# Antibody mutations at a lysine-bearing surface of an OsmC family peroxiredoxin

A helical lysine marks this site on an OsmC family peroxiredoxin from Synechococcaceae, and both chains of the starting antibody Fv reach it. All structures, and the effect of each mutation, are computed rather than measured.

Target: MSERTFRFRLRSSHRPPERNTTDLVVEFLSDSGLWEPQQLSLTMPGFRIYLISLLLCQHFYLVANAREKAIPLQEVQADFNVTTSSDWIIASVEGNFGIRLDPGAAPSEDAIAYMQERMKLCPISRNLPETVAKSISLNNLG

Starting Fv: VH: EVKLQESGPSLVKPSQTLSLTCSVTGDSVKNVALSWIRQFPGNRLEYMGFVTSETGKRYNPSLKSRISITRDTSKNQYYLDLNSVTTEDTAVYYCANLSLSYWGQGTTVTVSS VL: DIELTQSPATLSVTPGNSVSISCRASQSVSDEDGVNLLFWYQQKSHESPRLLIKYASTLVSGIPSRFSGSGSGTDFTLSINSVETEDLAVYFCQQDRSSPETFGGGTKLEIK

Predicted structure:
């Protein structure tokens, strides 16, 4: 019984005063072991678009909530891993996010925990079935 | 388990600065994002402001020119300073975490001549 | 500021009966994605507030299941099924949708 694994990584930049997302890159790990930059298009496999949209939904909530709580975000990095059954049924979603902030602005662990909770409430994550194992971690890269 | 405890004077004269301390135990103050809330006679609650990092602060606009929230990592404490108080600042003052899921016990402050 | 209006101001109930407390917001406390940034607190005499319900309907761990929350947008309800004598308290709603965060005026639950 074979499981399928889909691996993505993300990087984005954020500059004052608005801290909008810039230099956003999403890469997918191909079967040949190469990280391939992704450009959304209407000709992509629908499941690929679905998984990319889930990652981007979590990322958007991270950026929005950092702004809400006065957290001066400079950079986001993420590893995003999805597993499915052989029949393409999602079994697990794992997002490992790292953030870099302005010098001397390291947020408290309580603020990081708050952002992690809010990221799980993004619409696409919130609509995943209860049977899907979901985890999101958020760490300060320093 | 993180615990919060407010302390400070119970009586302050009008025009003076109200200075309160929130002592943090069970974790470093660096790991606790802090809010200050006050409760007036008659039960009305007012959110005063929060601190999420050394530079991450936001104050209620109604208090912006009078309020300051600071911390001292060596003493593991947060502080509230409220300048130019009047009798309308008489309240119970609470500290709580960012999500307001755990609160201190509160400290009563009366502003009176 | 978003104003939260609670009703009724006071409720009196016999233990075992159920009650509902209303919170109405002057503008929506739902974000663009439908998350309700509305919270319910219980405050017993001489105690600090205790969080009961987050995001309008999510029961906080350790809170008895007789408490529940519902609603969206501008209209929200805290329900207590089969009220117990220990539920004597003032109940507050609070919004985190728009700065500054604001609280409702409170509803006092009295036990007969």
């Amino acid at each position: 019984m074979s499981e399928r694994t889909f691996r993505f990584r993300l990087r984005s930049s954020h500059r004052p005063p608005e801290r909008n997302t810039t230099d956003l890159v999403v890469e997918f790990l191909s079967d040949s072991g190469l990280w391939e930059p992704q450009q959304l298009s209407l000709t992509m496999p629908g499941f690929r678009i679905y998984l990319i949209s889930l990652l981007l939904c979590q990322h958007f909530y991270l950026v929005a909530n950092a702004r809400e709580k006065a957290i001066p975000l400079q950079e986001v990095q993420a590893d995003f891993n999805v597993t499915t059954s052989s029949d393409w049924i999602i079994a697990s979603v794992e997002g490992n996010f790292g953030i870099r902030l302005d010098p001397g602005a390291a947020p408290s662990e309580d603020a990081i925990a708050y952002m992690q909770e809010r990221m799980k409430l993004c619409p696409i994550s919130r609509n995943l079935p209860e049977t899907v194992a979901k985890s999101i971690s958020l760490n300060n890269l320093g | 388990e993180v615990k919060l405890q407010e302390s400070g004077p119970s009586l302050v004269k009008p025009s003076q600065t109200l200075s309160l301390t929130c002592s943090v135990t069970g974790d470093s103050v660096k790991n606790v994002a802090l809010s200050w809330i006050r409760q007036f006679p008659g039960n009305r609650l007012e959110y005063m402001g929060f601190v999420t990092s050394e530079t991450g602060k936001r104050y209620n606009p109604s208090l912006k020119s009078r309020i300051s929230i600071t911390r001292d990592t060596s003493k593991n404490q947060y502080y509230l300073d409220l300048n130019s108080v009047t009798t309308e600042d008489t309240a119970v003052y609470y500290c709580a975490n960012l999500s307001l899921s755990y609160w201190g016990q509160g400290t009563t402050v009366t502003v009176s001549s | 500021d978003i104003e939260l209006t609670q009703s009724p101001a006071t409720l009196s109930v016999t233990p075992g009966n159920s009650v509902s407390i209303s919170c109405r917001a002057s503008q929506s406390v739902s974000d663009e994605d439908g998350v309700n940034l509305l919270f319910w607190y219980q405050q017993k005499s001489h105690e600090s507030p205790r969080l009961l319900i987050k995001y309008a309907s999510t029961l906080v761990s350790g809170i008895p299941s007789r408490f529940s929350g519902s609603g969206s947008g501008t209209d929200f309800t805290l329900s207590i099924n089969s009220v117990e004598t220990e539920d004597l308290a003032v109940y507050f709603c609070q919004q985190d949708r728009s700065s500054p965060e604001t609280f409702g005026g409170g509803t006092k639950l009295e036990i007969k």

Numbering is sequential along each chain. Antibody residues are labelled heavy-chain or light-chain, and unlabelled residues, such as the lysine K69, belong to the target. Each round modifies the current lead, the best design so far, and is compared with it.

## Light-chain D33N/L37Y

In CDR-L1, light-chain D33 lies against Y61 and P123, with a backbone hydrogen bond to R126, while light-chain L37 rests on R118. The double mutant is a better predicted binder and becomes the current lead. The asparagine hydrogen-bonds to Y61 and the tyrosine keeps the R118 contact, although the R126 bond and one between light-chain Y55 and E117 disappear. A neutral amide may suit the partly nonpolar patch, and a ring may cradle arginine well.

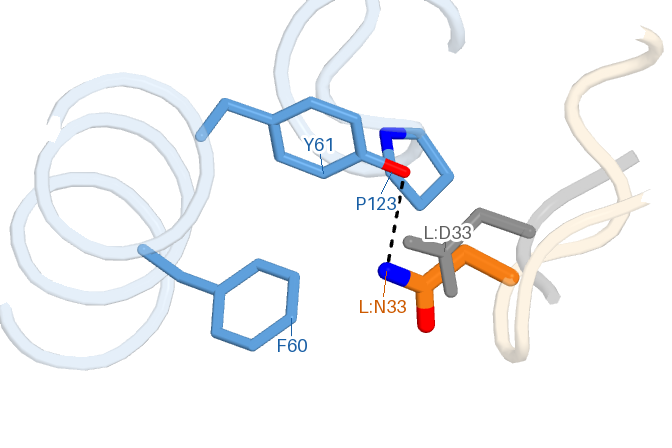
Light-chain D33N beside F60, Y61 and P123, with the old side chain gray, the new one orange and target residues blue. These views use one predicted model apiece and draw its polar contacts as dashes; only those that persist from model to model count as bonds in the text.

## Heavy-chain F50I/L98F, light-chain Y37F

Heavy-chain F50 contacts K69 and A70, heavy-chain L98 contacts K69 and Y114, and light-chain Y37 covers R118. Predicted binding is sharply reduced, and the lead stands. No reliable complex emerges; reshaping the packing around K69 may be responsible.

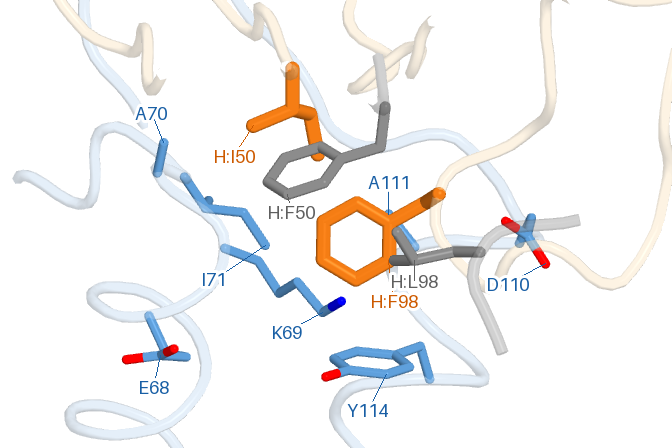
Heavy-chain F50I/L98F near K69, A70 and Y114.

## Heavy-chain T55R/N97R

Heavy-chain T55 in CDR-H2 only grazes P72 and A105, and heavy-chain N97 in CDR-H3 hardly reaches D110. The predicted effect is positive, and both mutations are carried forward. Heavy-chain R55 hydrogen-bonds to the P103 backbone, and heavy-chain R97 forms a salt bridge with D110. The long side chains probably span gaps the short ones left open, though their separate contributions are unknown.

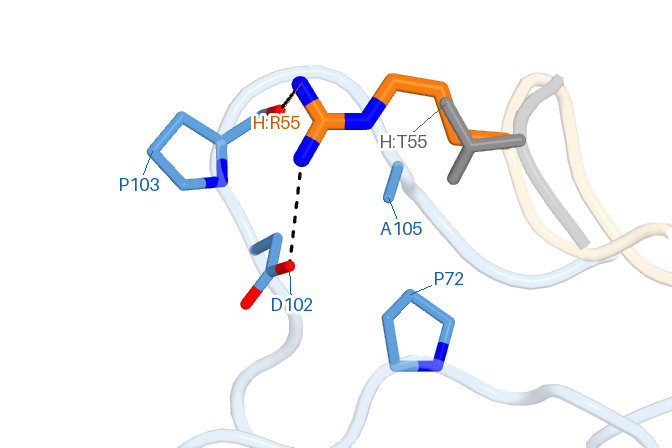
Heavy-chain T55R beside P72, P103 and A105.

## Heavy-chain K57V/R58S/R97Y

Heavy-chain K57 brushes A70, heavy-chain R58 hydrogen-bonds to the backbone of R67 and E68, and heavy-chain R97 pairs with D110. This variant is expected to be a much weaker binder and is dropped. Its placement is uncertain, but serine is probably too short to reach that backbone, and tyrosine cannot form a salt bridge.

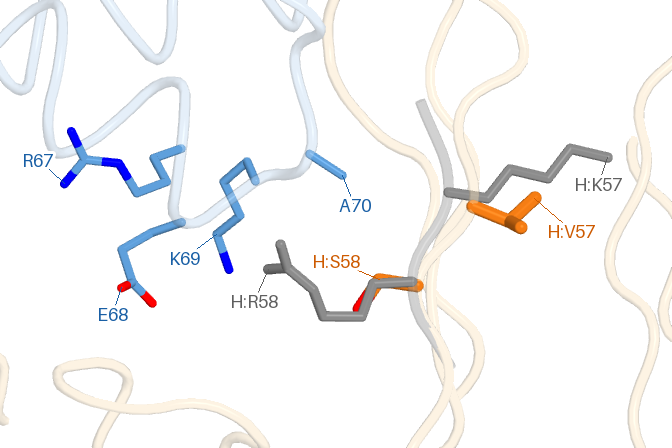
Heavy-chain K57V/R58S, overlaid on the earlier pose near R67, E68 and A70.

## Heavy-chain S53R, light-chain N33M/Y55D

Heavy-chain S53 skims P72 and A105 to P107. Light-chain N33 contacts Y61 and P123, and light-chain Y55 in CDR-L2 lies over R118 and L121, hydrogen-bonding to the arginine. The result is a far poorer predicted binder, which is not kept. The model finds no convincing arrangement. Methionine cannot replace the amide's bond to Y61, and aspartate trades a ring for a charge near E117; either could contribute.

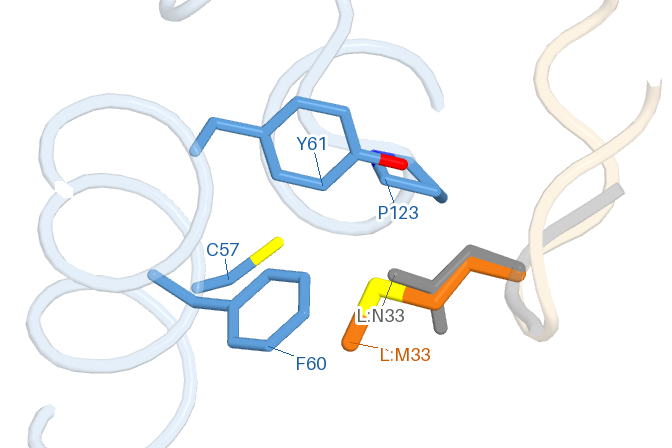
Light-chain N33M beside F60, Y61 and P123.

## Heavy-chain A33K/T52W, light-chain V35F

Heavy-chain A33 sits against D110. Heavy-chain T52 touches I71 and hydrogen-bonds to S108 and the K69 backbone, while light-chain V35 meets Y61 and L121. The combination is expected to reduce affinity greatly and is set aside. Docking becomes unreliable, plausibly because larger side chains crowd close-fitting positions.

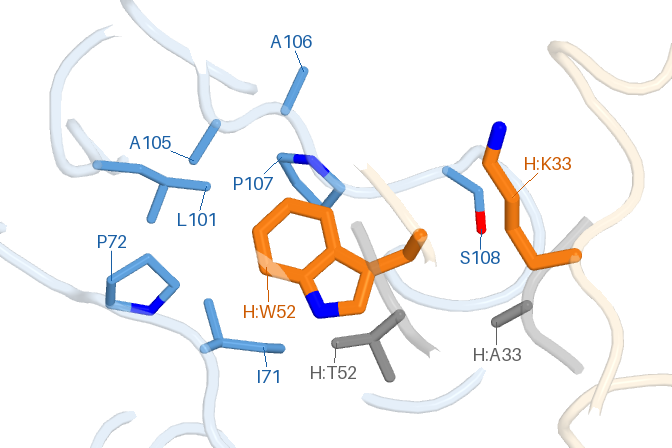
Heavy-chain A33K/T52W near I71, P72 and S108.

## Light-chain D96I/R97D

In CDR-L3, light-chain D96 forms salt bridges with K69 and R118, whereas light-chain R97 scarcely meets E68. The predicted effect is strongly negative, so the lead is retained. The isoleucine makes only glancing contacts, the new aspartate has no steady partner, and light-chain Y55 loses its bond to R118. The likely cost is removing the acid between the target's basic side chains, which an acid next door does not replace.

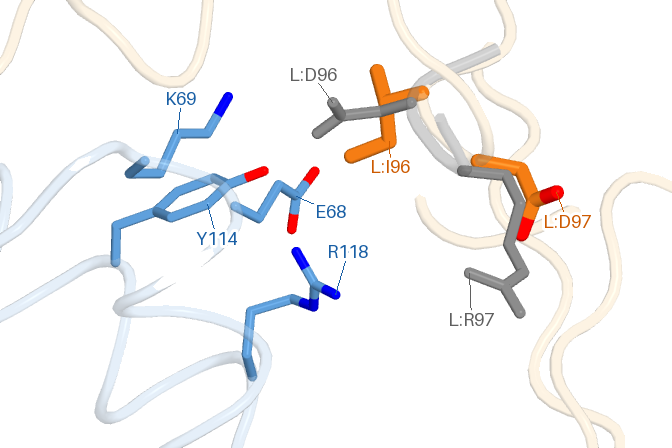
Light-chain D96I/R97D near E68, K69, Y114 and R118.

## Heavy-chain K30Y/L98R, light-chain D31V

Heavy-chain K30 lies at the fringe of S108 and E109, heavy-chain L98 rests on K69 and Y114, and light-chain D31 hydrogen-bonds to Y61. Predicted binding is greatly reduced, and the mutations are discarded. With no trustworthy structure, repulsion between the new arginine and K69 and loss of the Y61 bond remain only possibilities.

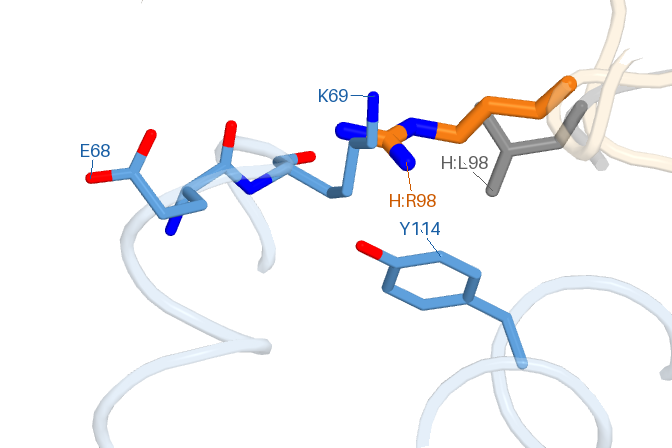
Heavy-chain L98R, overlaid on the earlier pose near E68, K69 and Y114.

## Heavy-chain F50L, light-chain Y55L/R97A

Heavy-chain F50 lies against K69 and A70, light-chain Y55 engages R118 and L121, and light-chain R97 is marginal to E68. A much weaker binder is expected, and the lead stays. The complex is poorly defined. Losing the tyrosine's ring and hydroxyl is one plausible cause.

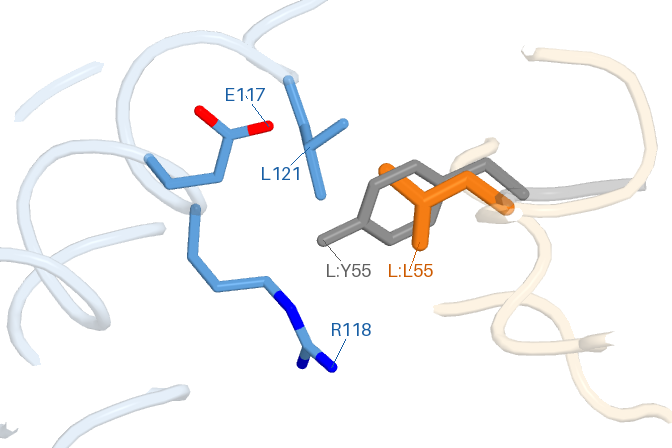
Light-chain Y55L, overlaid on the earlier pose near E117, R118 and L121.

## Heavy-chain N31R/S53K

Heavy-chain N31 in CDR-H1 leans on E109 and makes backbone hydrogen bonds with E109 and D110; heavy-chain S53 skirts the A105 loop. This pair gives a far poorer predicted binder and is not adopted. The arginine gains a salt bridge to E109, but the lysine merely brushes S108. Heavy-chain E54 picks up contacts while heavy-chain T52 loses bonds to K69 and S108, suggesting that a disturbed CDR-H2 outweighs the new charge pair.

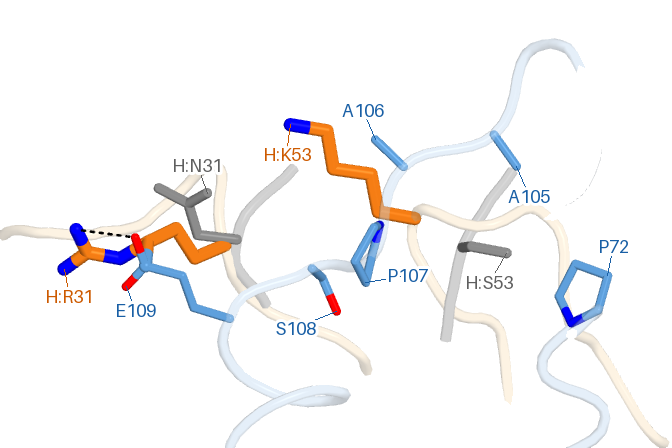
Heavy-chain N31R/S53K near A105, S108 and E109.

## Heavy-chain D27Q/G56F, light-chain R97I

Heavy-chain D27 sits near the like-charged E109, heavy-chain G56 just reaches A70, and light-chain R97 grazes E68. The predicted effect is negative, leaving the lead in place. The glutamine hydrogen-bonds to E109 and the phenylalanine settles on P72 and A105, while the isoleucine stays peripheral. Heavy-chain T52 loses its K69 bond, and light-chain N33 some packing on Y61. The contacts do not clearly explain the decline, though the loop may need glycine's flexibility.

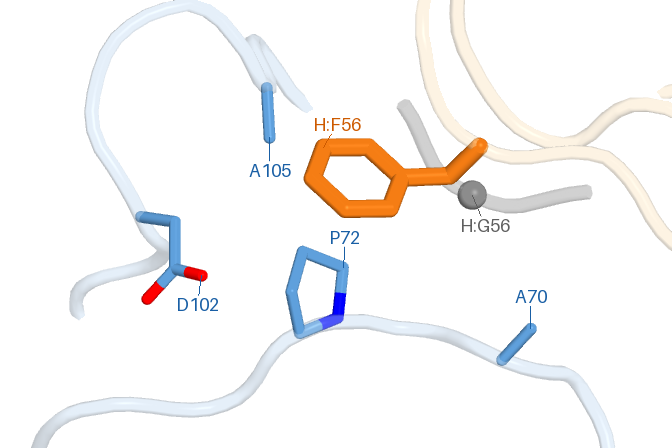
Heavy-chain G56F beside A70, P72 and A105.

## Heavy-chain R58K/L98I

Heavy-chain R58 bonds to the backbone of R67 and E68, and heavy-chain L98 adjoins K69 and Y114. Predicted binding is essentially unchanged, and the lead is kept. Lysine retains the E68 bond and isoleucine the same packing partners, so preserving charge and aliphatic bulk appears sufficient.

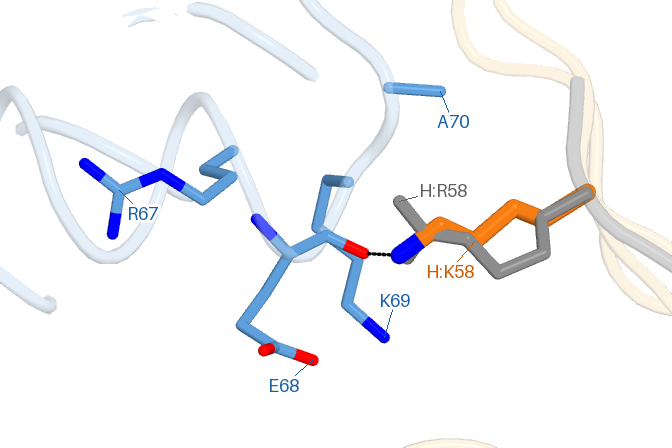
Heavy-chain R58K beside R67, E68 and K69.

## Light-chain Y55F/D96L

Light-chain Y55 contacts L121 and hydrogen-bonds to R118, and light-chain D96 bridges K69 and R118. These mutations are expected to reduce affinity sharply and are abandoned. Phenylalanine preserves the packing without the hydrogen bond, and leucine makes only faint contact. R118 thus loses polar partners, and the parallel with light-chain D96I points toward the missing acid.

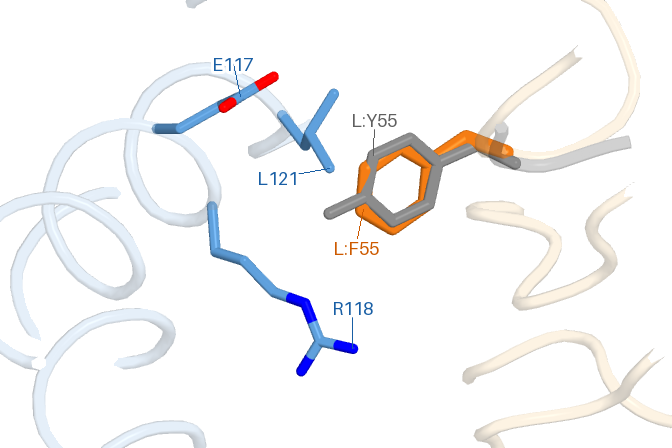
Light-chain Y55F beside E117, R118 and L121.

## Heavy-chain V32I/F50L, light-chain T58E

Heavy-chain V32 lightly touches S108 and D110, heavy-chain F50 covers K69 and A70, and light-chain T58 has no consistent target contact. Predicted binding is improved, making this the current lead. The leucine packs against K69, the isoleucine remains marginal, and the glutamate finds no steady partner. Light-chain Y55 regains its E117 bond, while heavy-chain T52 and R58 lose their bonds to K69 and R67, respectively. The source of the gain is unclear, but heavy-chain F50L is evidently tolerated here, which shifts suspicion for its earlier result to the accompanying light-chain mutations.

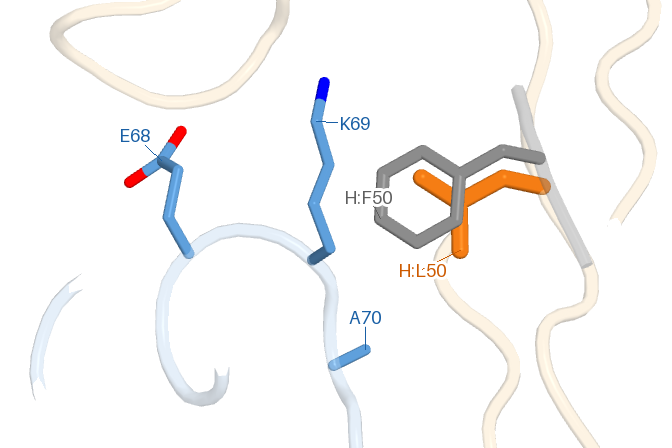
Heavy-chain F50L beside E68, K69 and A70.

## Heavy-chain T52P/L98E, light-chain E101D

Heavy-chain T52 contacts I71 and S108, heavy-chain L98 lies on K69 and Y114, and light-chain E101 forms a salt bridge with K69. The variant is a much poorer predicted binder and goes no further. All these contacts persist, so they do not explain the loss. Burying a glutamate against Y114, or constraining CDR-H2 with proline, may be costly.

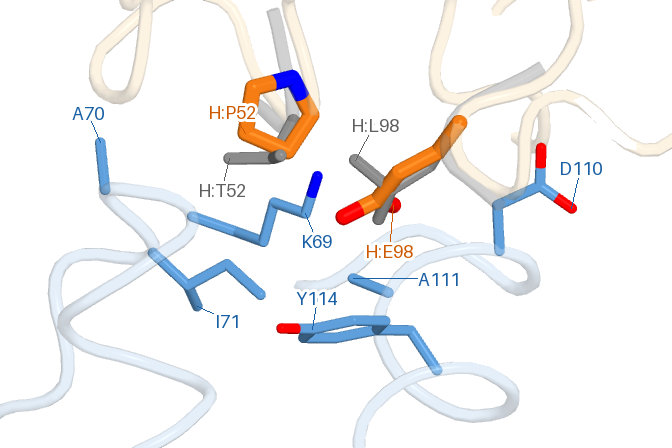
Heavy-chain T52P/L98E near K69, I71 and Y114.

## Heavy-chain I32H/L50S

Heavy-chain I32 borders S108 and D110, and heavy-chain L50 abuts K69. The predicted effect is heavily negative, and the lead holds. No dependable binding mode is found. Polar replacements may remove hydrophobic support from the loops and from the stem of K69.

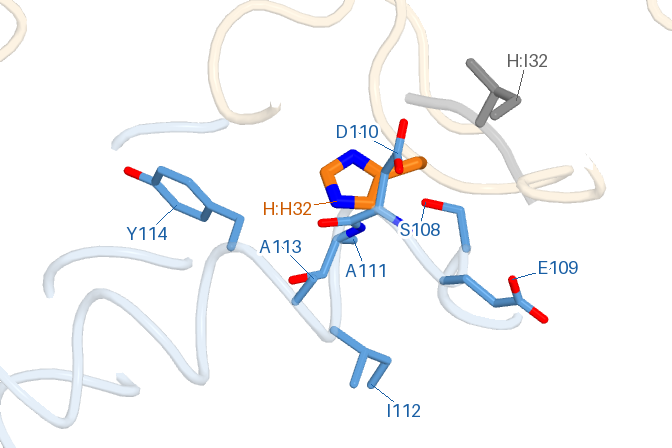
Heavy-chain I32H, overlaid on the earlier pose near S108, E109 and D110.

## Heavy-chain S53T, light-chain D96L

Heavy-chain S53 lightly meets P72, A105 and A106, and light-chain D96 pairs with K69 and R118. This Fv is expected to be a far weaker binder and is not retained. It docks differently, with the leucine on P16 and P17 and the threonine lacking steady contact. The shift is consistent with the aspartate helping to anchor the original site.

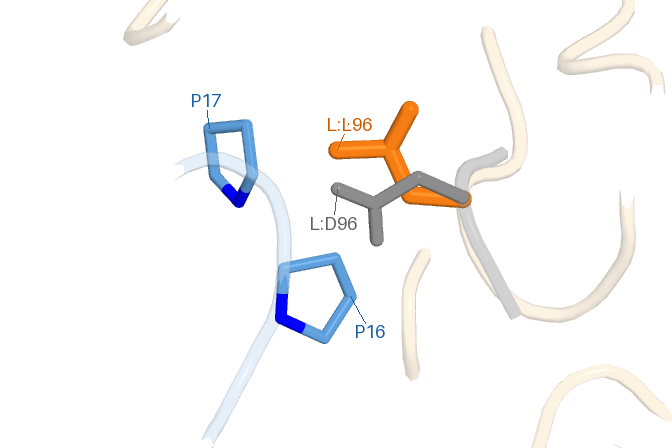
Light-chain D96L near P16 and P17, with the previous binder overlaid on the new pose.

## The resulting design

The best design combines heavy-chain V32I/F50L/T55R/N97R with light-chain D33N/L37Y/T58E. It is a far better predicted binder than the starting Fv, and its interface is modelled with confidence.

Final Fv: VH: EVKLQESGPSLVKPSQTLSLTCSVTGDSVKNIALSWIRQFPGNRLEYMGLVTSERGKRYNPSLKSRISITRDTSKNQYYLDLNSVTTEDTAVYYCARLSLSYWGQGTTVTVSS VL: DIELTQSPATLSVTPGNSVSISCRASQSVSDENGVNYLFWYQQKSHESPRLLIKYASELVSGIPSRFSGSGSGTDFTLSINSVETEDLAVYFCQQDRSSPETFGGGTKLEIK

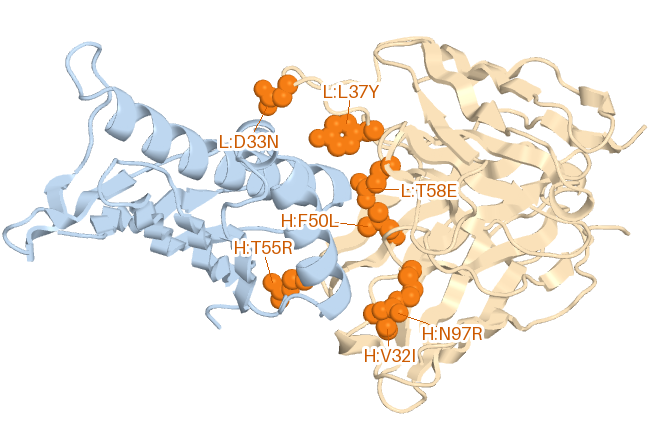
The final complex, with the target pale blue, the Fv pale orange and side chains that differ from the start as orange spheres.

## What the predictions favor

Because mutations come in groups, preferences at single positions are inferences. The predictions favor meeting K69 with acids at light-chain 96 and 101 and aliphatic packing at heavy-chain 50 and 98. Light-chain D96 also pairs with R118, and every variant lacking it is a much poorer predicted binder. Tyrosines at light-chain 37 and 55 suit the E117, R118 and L121 surface, while Y61 takes hydrogen bonds from light-chain D31 and N33.

Elsewhere, long basic side chains fit where they have a partner: heavy-chain R97 for D110, heavy-chain R55 for the P103 backbone, and arginine or lysine at heavy-chain 58 for the E68 backbone. The predictions argue against bulk at heavy-chain 33, 52, 53 and 56 or light-chain 35, charge at heavy-chain 98, polar residues at heavy-chain 32 and 50, and replacing light-chain Y55. A new salt bridge or hydrogen bond to E109 does not by itself ensure better predicted binding.